The target is a ribbon-helix-helix domain-containing protein with the sequence: MSEAPRKHSLTLGGHRTSVSLEDAFWTGFKELAAARGLGLNEAAREIDAARDPGTGLATAIRLAVLRHYRDR

The starting design is an antibody Fv with the sequence: VH: QVQLQESGPGLVAPSQSLSITCTVSGFSLTEYAVNWVRQPPGKGLEWLGMILDSGSTDYNSALKSRLSISKDNSKSQVFLKMNSLHTDDTARYYCARNPNYGGYYWGQGTTLTVSS VL: DIVLTQSPASLSASVGETVTITCRASGNIDDELAWYQQKQGKSPQLLVYYADRLADGVPSRFSGSGSGTQYSLKINSLQPDDFGSYYCQHSYDSPRTFGGGTKLEIK

Structure prediction before any mutation:
């Protein structure tokens, strides 16, 4: 498992975007989405809607993943 | 205890509008998405749409022009509205919640019959 | 829209047998596939999510597998309670769609 971030495509409201996330965080994001019964794009849309305006999407996803595992 | 309960008119004439209410308890609509699904008698499941905790909506492509999903977080209610009803819209209508950790909670459904 | 094609549409089997139901997607859905069981007169119940993960309380004789466009649900050692209808659903892109269903009947 590489520690370097990798680009991943997401679709938000019909628009393609990409995030750079390390494999561990991408895997954790898939787990978070699965636990909520959401697809990755649906989960990303929710995180995007809830994030602070100055916080990038990749950072918001990492924080959501951290909170998911911390609150287990 | 998580519960969802659908409430609708039962019988509606063609060309009229449907309004079904999903009343939820045991969870907050600000934290969970709610889906609408229907099943015509003797047939399979058809996803109609959903409203996410943020209020964003997604709809079945074939029905999108006739559907509207909304909610009132403070009343714990989700609303399905469908215009221009046909007899083909006769079905059992369900609301369902995405639970934490991989399950759905489903209402028992309410039957809509579209008939003259 | 991504179309899910389930196969077979109906299946007869005896208690104790092992059966496999398939779901083929018209495009890649990247493991974002769920399986539901519906017993006659009841609401659907989630069995499997994210292609191969069992929902809480689901017996281990159920298993999901697959990737890309090809997915399967396997039921080992059928029990009387397993007869009913099975549906796949994807959540990869909007809209979500269900497969056409598989009716599993007692032989």
């Amino acid at each position: 498992m590489s520690e370097a971030p990798r680009k991943h495509s997401l679709t938000l409201g019909g628009h393609r975007t990409s995030v750079s996330l390390e494999d561990a965080f991408w895997t954790g994001f898939k787990e978070l989405a699965a636990a909520r019964g959401l697809g990755l794009n649906e989960a990303a849309r929710e995180i995007d809607a809830a994030r602070d305006p100055g916080t990038g999407l990749a950072t918001a996803i990492r924080l959501a993943v951290l909170r998911h595992y911390r609150d287990r | 205890q998580v519960q969802l309960q659908e409430s609708g008119p039962g019988l509606v004439a063609p060309s009229q509008s449907l309004s079904i209410t999903c009343t939820v308890s045991g969870f907050s609509l600000t934290e969970y998405a709610v889906n609408w699904v229907r099943q015509p008698p003797g047939k399979g499941l058809e996803w109609l749409g959903m409203i996410l905790d943020s209020g964003s909506t997604d709809y079945n492509s074939a029905l999108k022009s006739r559907l509207s999903i909304s909610k009132d977080n403070s009343k714990s209610q989700v609303f399905l509205k469908m215009n221009s009803l046909h007899t083909d819209d006769t079905a059992r209508y369900y609301c369902a919640r995405n639970p934490n950790y991989g399950g759905y909670y489903w209402g028992q459904g309410t039957t809509l019959t579209v008939s003259s | 829209d991504i179309v899910l094609t389930q196969s077979p549409a109906s299946l007869s089997a005896s208690v104790g047998e092992t059966v496999t139901i398939t779901c083929r997607a018209s495009g890649n859905i990247d493991d974002e596939l769920a399986w539901y069981q519906q017993k006659q007169g009841k609401s659907p119940q989630l069995l499997v999510y994210y292609a191969d993960r069992l929902a809480d309380g689901v017996p281990s004789r159920f298993s999901g597998s697959g990737s890309g466009t090809q997915y399967s649900l396997k039921i080992n050692s059928l029990q009387p309670d397993d007869f009913g209808s099975y549906y796949c659903q994807h959540s990869y892109d909007s809209p979500r769609t269900f497969g056409g269903g598989t009716k599993l009947e007692i032989k």

The Fv initially sits over the target's Gly37–Leu38–Gly39 loop and the flanking helices, touching Ala34 to Arg36 on one side and Leu40 to Glu42, Arg45 and Glu46 on the other. Binder residues are marked HC (heavy chain) or LC (light chain), and unmarked residues belong to the target. Numbering runs sequentially along each chain and follows no antibody scheme. All structures and binding outcomes described here are computed, not measured.

## Variant 1: HC 54, 58 and 99

The first variant changes HC Ser54 to Phe, HC Asp58 to Tyr and HC Pro99 to Ser. The original serine hydrogen bonds to Glu46, the aspartate forms a salt bridge with Arg45 while lying near Glu42, and the proline grazes Gly37.

Predicted affinity is lower, so the starting Fv remains the working design. In a shifted pose, HC Phe54 rests against Arg36, while HC Tyr58 meets Leu38 and hydrogen bonds to Glu46. These gains may not repay the lost salt bridge and the lost packing of HC Met50 and HC Leu52.

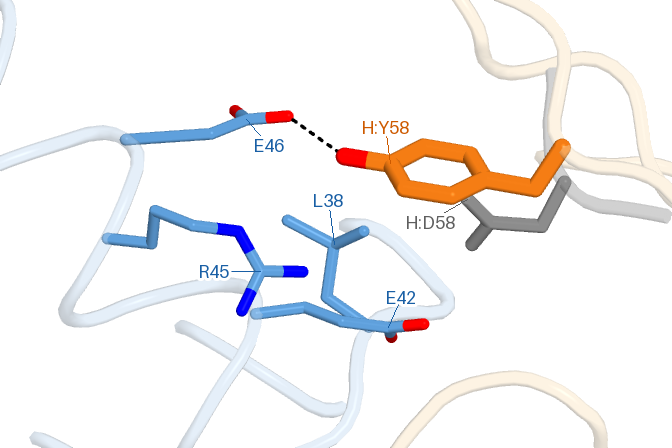
HC Asp58 to Tyr beside Leu38, Glu42, Arg45 and Glu46 in the new pose, with the old side chain gray, the new one orange and target residues blue. The close-ups each come from a single predicted structure, whose polar contacts are dashed; the text goes by what most predictions agree on, which may be fewer bonds.

## Variant 2: HC 52, 100 and 102

HC Leu52 to Trp, HC Asn100 to Leu and HC Gly102 to Ser come together. The leucine lies against Glu46, the asparagine brushes Ala35, and the glycine has no consistent target contact.

The combination is predicted to be strongly deleterious and is dropped. No reliable pose emerges, so the cause cannot be located.

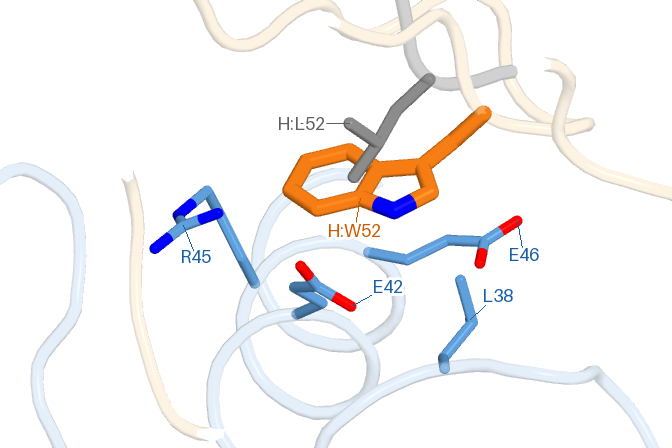
HC Leu52 to Trp, with Leu38, Glu42, Arg45 and Glu46.

## Variant 3: HC 102

HC Gly102 to Ser is now made alone, at a position without a regular target partner.

This variant scores above the starting Fv and becomes the working design. The serine makes no lasting target contact either, so contacts do not explain the gain. Replacing a flexible glycine may restrain the CDR-H3 loop.

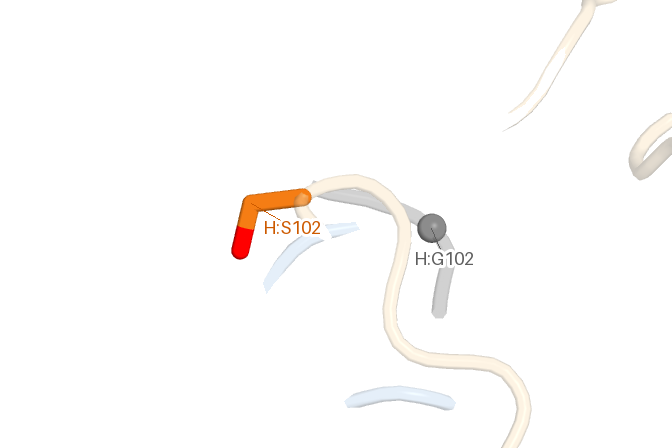
HC Gly102 to Ser, with no target residue near enough to draw.

## Variant 4: HC 52, 99 and 101

Three positive charges enter through HC Leu52 to Arg, HC Pro99 to Arg and HC Tyr101 to Lys. The leucine packs against Glu46 and the tyrosine against Ala34, while the proline skims Ala34 and Gly37.

The variant is expected to be a much weaker binder and is set aside. The pose shifts, with HC Arg52 contacting Leu38 and hydrogen bonding to the Gly37 backbone, but the other new side chains scarcely reach the target. Losing the aromatic packing may contribute.

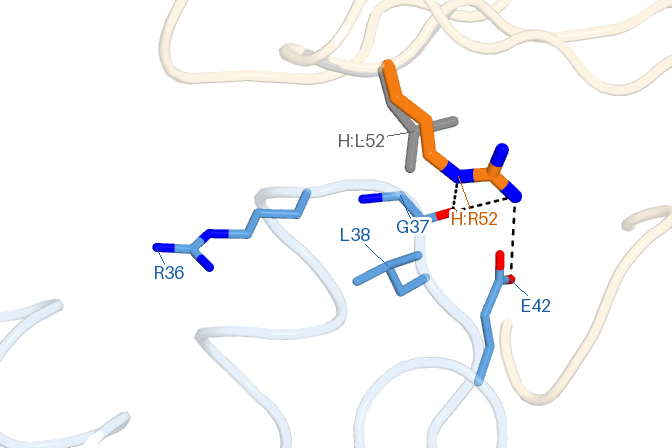
HC Leu52 to Arg, with Arg36, Gly37, Leu38 and Glu42.

## Variant 5: HC 32

HC Tyr32 to Asp replaces a CDR-H1 ring in light contact with Ala35 and Arg36.

The mutation is predicted to diminish binding sharply, and the tyrosine stays. Although an acid might seem suited to Arg36, no dependable pose is found. The ring may support the antibody's own loops.

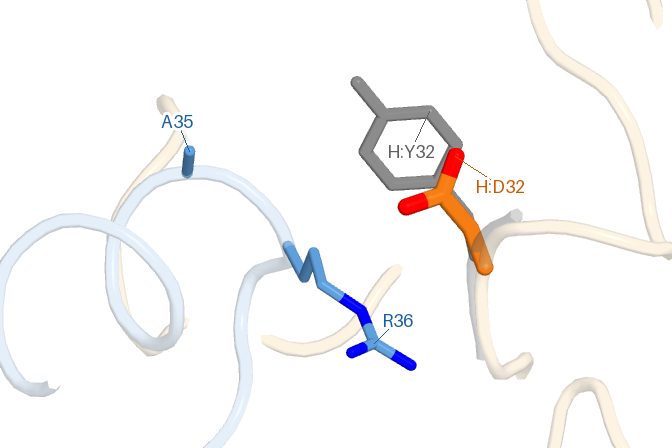
HC Tyr32 to Asp, overlaid on the earlier pose beside Ala35 and Arg36.

## Variant 6: HC 31 and 52

HC Glu31 to Arg is paired with HC Leu52 to Arg. The glutamate only grazes Arg36, and the leucine rests on Glu46.

Predicted affinity is higher, and both mutations enter the working design. HC Arg31 hydrogen bonds to His68 and to the backbones of His68 and Asp71. HC Arg52 lies against Arg36 and Leu38 and bonds to the Gly37 backbone. The pose shifts, giving up contacts with Glu46 as HC Tyr32 settles on Ala35 and HC Ala33 forms a backbone-to-backbone hydrogen bond with it.

Arginine's reach and multiple hydrogen bond donors plausibly suit exposed backbone carbonyls, although neither mutation can be credited alone.

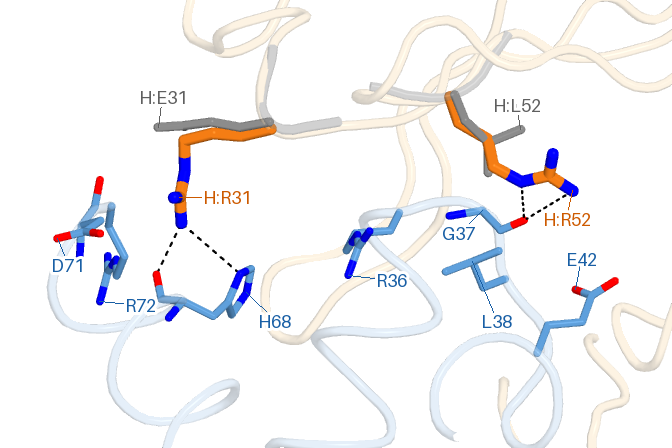
HC Leu52 to Arg and HC Glu31 to Arg, with Arg36 to Leu38, Glu42, His68, Asp71 and Arg72.

## Variant 7: HC 31 and 99, LC 32

The mutations are HC Arg31 to Asp, HC Pro99 to Ser and LC Glu32 to Phe. The arginine engages His68 and Asp71, and the proline brushes Ala34 and Ala35. The glutamate lies on Gly39 and Leu40, hydrogen bonding to the latter's backbone.

This variant scores far below the working design and yields no trustworthy pose. Removing two side chains that bond to target backbone is a plausible cause.

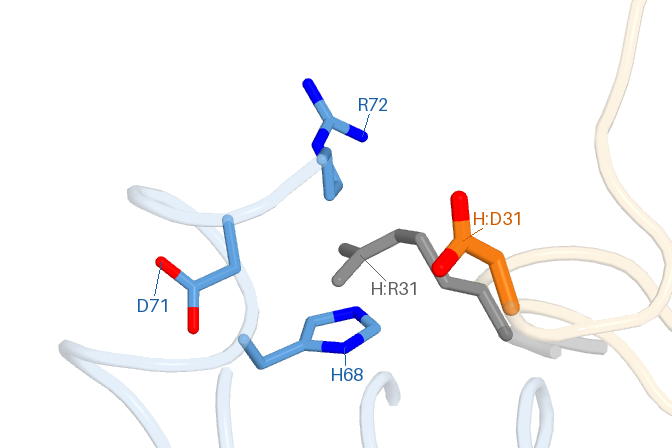
HC Arg31 to Asp, with His68, Asp71 and Arg72.

## Variant 8: HC 54

HC Ser54 to Thr adds a methyl group to a residue that now lacks a steady target partner.

The mutation is predicted to be deleterious and is not kept. The threonine makes only glancing contact with Arg36, which offers no clear explanation.

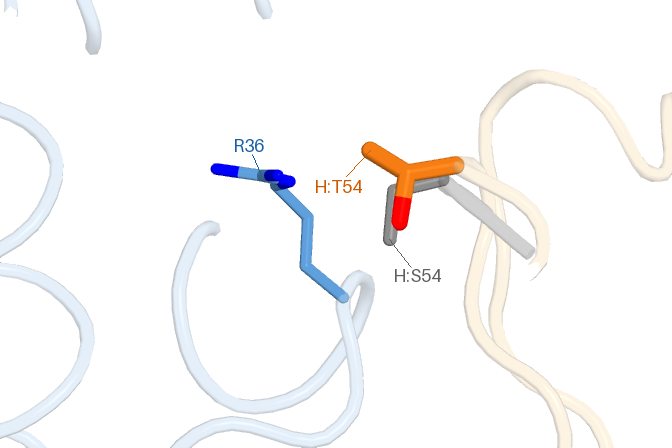
HC Ser54 to Thr beside Arg36.

## Variant 9: HC 99 and 101

HC Pro99 to Leu accompanies HC Tyr101 to His. The proline skims Ala34 and Ala35, and the tyrosine now packs against Glu31.

A much weaker binder is expected, and neither mutation is retained. HC Leu99 gains a backbone hydrogen bond with Ala35, but HC His101 merely grazes Ala34. The bonds from HC Arg31 to Asp71 and from LC Glu32 to Leu40 disappear, suggesting that changes in CDR-H3 can unsettle other loops' contacts.

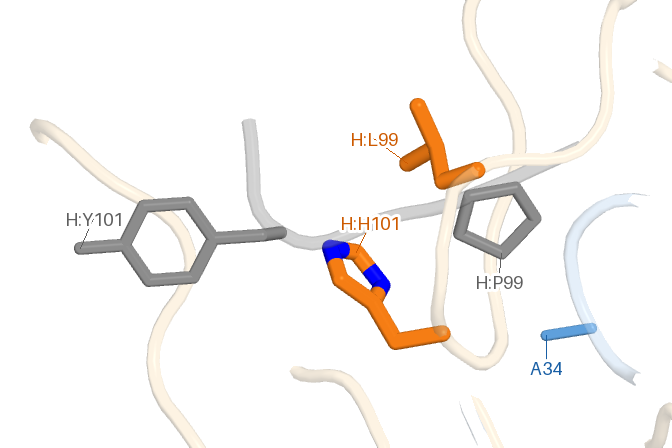
HC Tyr101 to His and HC Pro99 to Leu, with Ala34.

## Variant 10: LC 53 and 94

LC Arg53 to Pro is combined with LC Ser94 to Asp. The arginine forms a salt bridge with Glu31 while lying near Lys30, and the serine lightly touches Glu42.

Predicted affinity is far lower, leaving the working design unchanged. The proline gives up the salt bridge, and the aspartate places a negative charge beside Glu42. Either could be costly, and HC Arg31 also loses its bond to Asp71.

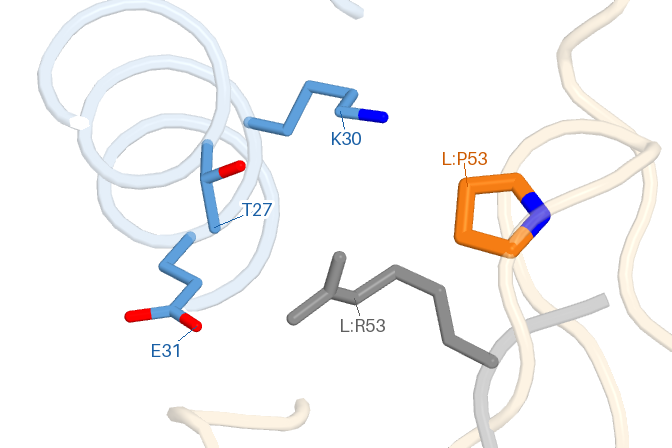
LC Arg53 to Pro, with Thr27, Lys30 and Glu31.

## Variant 11: LC 93

LC Asp93 to Arg reverses a charge in marginal contact with Glu42.

The reversal is predicted to diminish binding and is discarded. The arginine remains just as marginal and forms no salt bridge, so the contacts leave the loss unexplained.

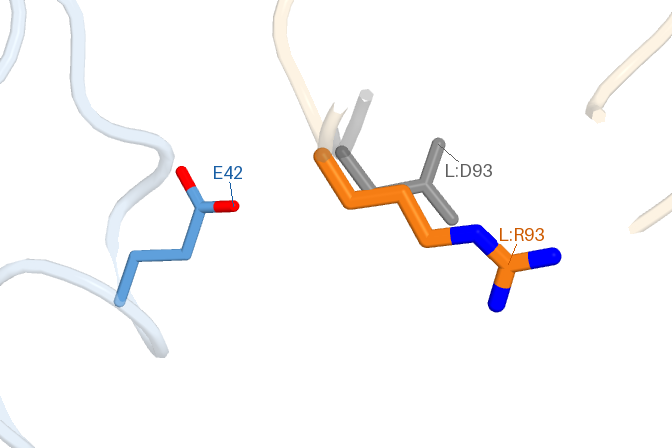
LC Asp93 to Arg beside Glu42.

## Variant 12: HC 52, 53 and 99

This variant carries HC Arg52 to His, HC Asp53 to Ser and HC Pro99 to Glu. The arginine spans Arg36 to Leu38, the aspartate forms a salt bridge with Arg36, and the proline brushes Ala34 and Ala35.

It scores far below the working design. The pose shifts, with HC His52 hydrogen bonding to Arg45 and Glu46, and HC Ser53 to Glu46. These bonds apparently cannot replace the Arg36 salt bridge and the bonds to the backbones of Ala35, Gly37 and Asp71.

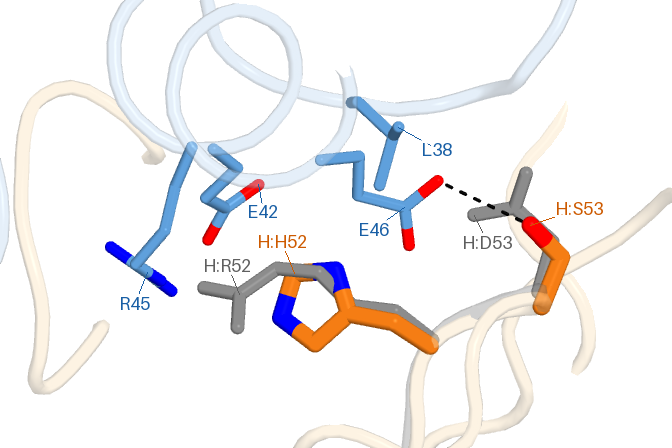
HC Arg52 to His and HC Asp53 to Ser, with Leu38, Glu42, Arg45 and Glu46.

## Variant 13: HC 101

HC Tyr101 to Lys exchanges the ring resting on Glu31 for a flexible, positively charged chain.

The exchange is predicted to be highly deleterious, so the tyrosine remains. The lysine hardly reaches Glu31 and forms no salt bridge, while LC Tyr50 loses its packing against Leu40. In this setting, ring packing seems more valuable than a complementary charge.

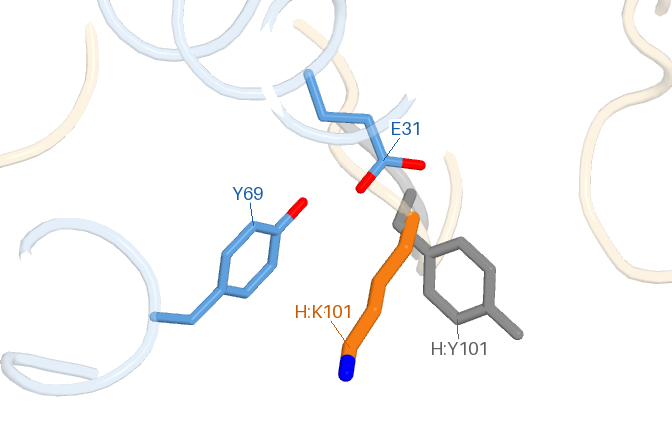
HC Tyr101 to Lys, with Glu31 and Tyr69.

## Variant 14: HC 52 and 99, LC 50

HC Arg52 to Thr, HC Pro99 to Asp and LC Tyr50 to Ala are made together. The arginine contacts Arg36 to Leu38, and the proline grazes Ala34 and Ala35. The tyrosine lies against Lys30 and Leu40 and bonds to the Lys30 backbone.

Predicted affinity is much lower, and the variant is dropped. In a shifted pose, HC Thr52 reaches only Arg36, HC Asp99 skims Ala34, and LC Ala50 has no stable contact. Shortening two well-engaged side chains probably contributes.

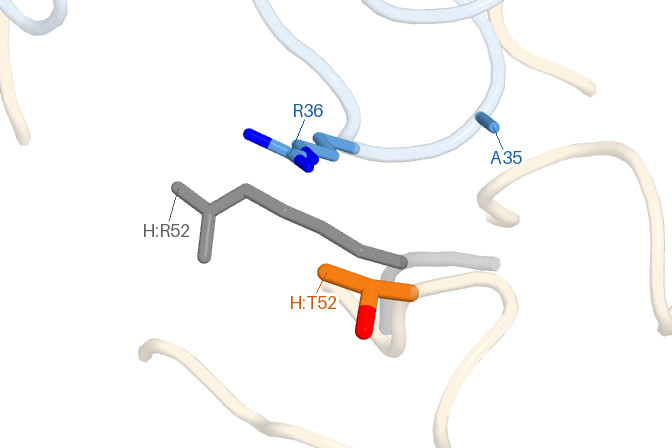
HC Arg52 to Thr, with Ala35 and Arg36.

## Variant 15: HC 52 and 98

The reversion HC Arg52 to Leu comes with HC Asn98 to His. Both outgoing residues hydrogen bond to target backbone, at Gly37 and Ala34 respectively.

This variant is expected to be a weaker binder and is not adopted. HC Leu52 meets Leu38 and Glu46, and HC His98 rests on Gly37. The pose regains several starting contacts while losing those of CDR-H1 to Ala35, consistent with HC Arg52 helping to set the orientation.

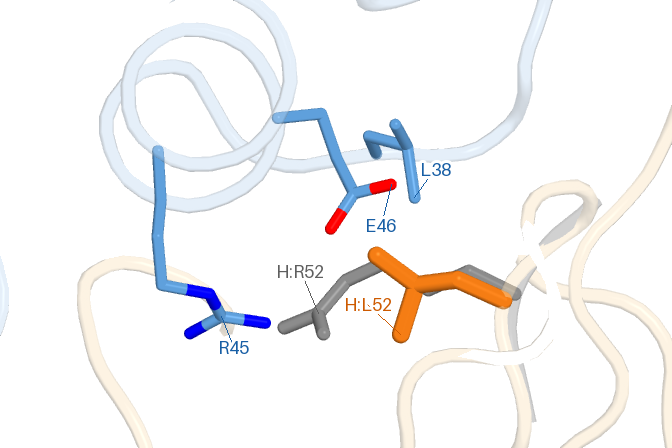
HC Arg52 to Leu, with Leu38, Arg45 and Glu46.

## Variant 16: HC 99, 102 and 104

CDR-H3 receives HC Pro99 to Arg, HC Ser102 to Gly and HC Tyr104 to Leu. The proline lightly touches Ala34 and Ala35, and the other two have no persistent target contact.

Together they are predicted to boost binding, and all three join the working design. HC Arg99 and HC Gly102 only brush the target, HC Leu104 makes no lasting contact, and LC Tyr50 loses its hydrogen bond to Lys30. Contacts do not account for the gain, which may reflect loop conformation. The earlier benefit of HC Ser102 may depend on its neighbors or be outweighed here.

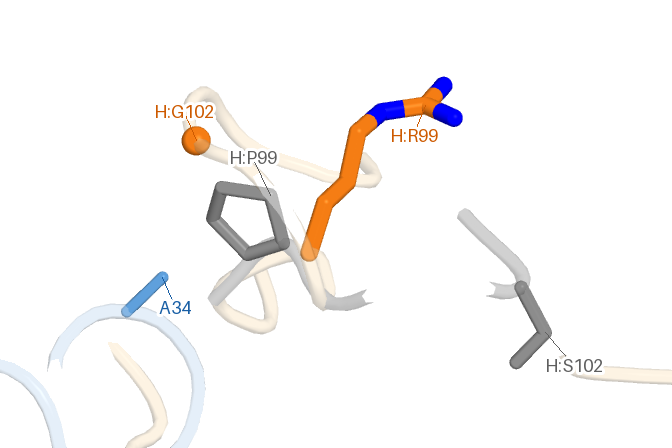
HC Pro99 to Arg and HC Ser102 to Gly, with Ala34.

## Variant 17: HC 54, 100 and 101

The mutations are HC Ser54 to Thr, HC Asn100 to Ala and HC Tyr101 to Lys. The serine has no regular partner, the asparagine skims Lys30, Glu31, Ala34 and Ala35, and the tyrosine now only grazes Glu31 and Ala34.

The set is predicted to be neutral, and the working design stands. All three new residues touch the target lightly, and LC Tyr50 regains its Lys30 bond. Two of these mutations were predicted to be deleterious alone. The tyrosine may matter less once it no longer packs closely, or the alanine may compensate.

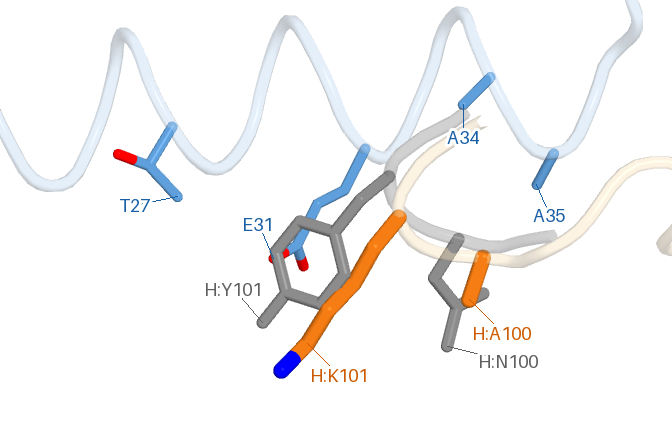
HC Asn100 to Ala and HC Tyr101 to Lys, with Thr27, Glu31, Ala34 and Ala35.

## The resulting design

The best design overall is variant 16: VH: QVQLQESGPGLVAPSQSLSITCTVSGFSLTRYAVNWVRQPPGKGLEWLGMIRDSGSTDYNSALKSRLSISKDNSKSQVFLKMNSLHTDDTARYYCARNRNYGGLYWGQGTTLTVSS VL: DIVLTQSPASLSASVGETVTITCRASGNIDDELAWYQQKQGKSPQLLVYYADRLADGVPSRFSGSGSGTQYSLKINSLQPDDFGSYYCQHSYDSPRTFGGGTKLEIK

It differs from the start by HC Glu31 to Arg, HC Leu52 to Arg, HC Pro99 to Arg and HC Tyr104 to Leu. Its predicted affinity is far higher, and its interface is modelled with confidence.

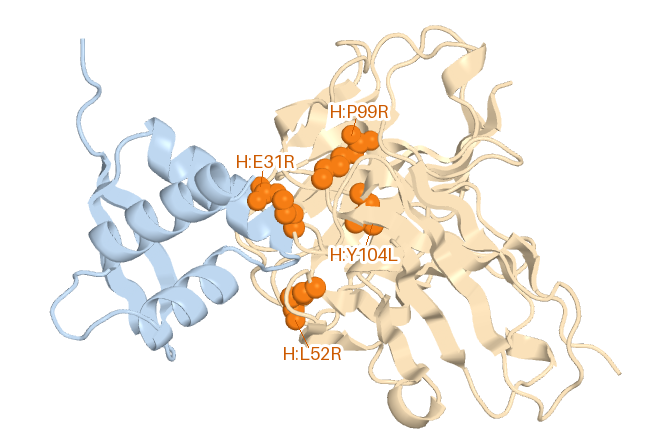
The final complex, with the target pale blue, the binder pale orange and side chains that differ from the start as orange spheres.

The predictions favor a binder that hydrogen bonds to the target's backbone from Ala34 to Leu40. HC Asn98 and HC Ala33 engage Ala34 and Ala35, arginines at HC 52 and LC 96 converge on Gly37, and LC Glu32 bonds to Leu40. Another arginine, at HC 31, extends the interface to His68. Salt bridges from HC Asp53 to Arg36 and from LC Arg96 to Glu42 flank this network, with aromatic packing from HC Tyr32 and LC Tyr50. Most of these roles rest on modelled contacts, since few were tested singly.

The predictions disfavor combinations that shorten HC Arg52, strip away backbone hydrogen bonds or add an acid beside Glu42. They also disfavor replacing a tyrosine with a charged residue merely because an opposite charge is nearby, as at HC 32, or at HC 101 while its ring packs against the target.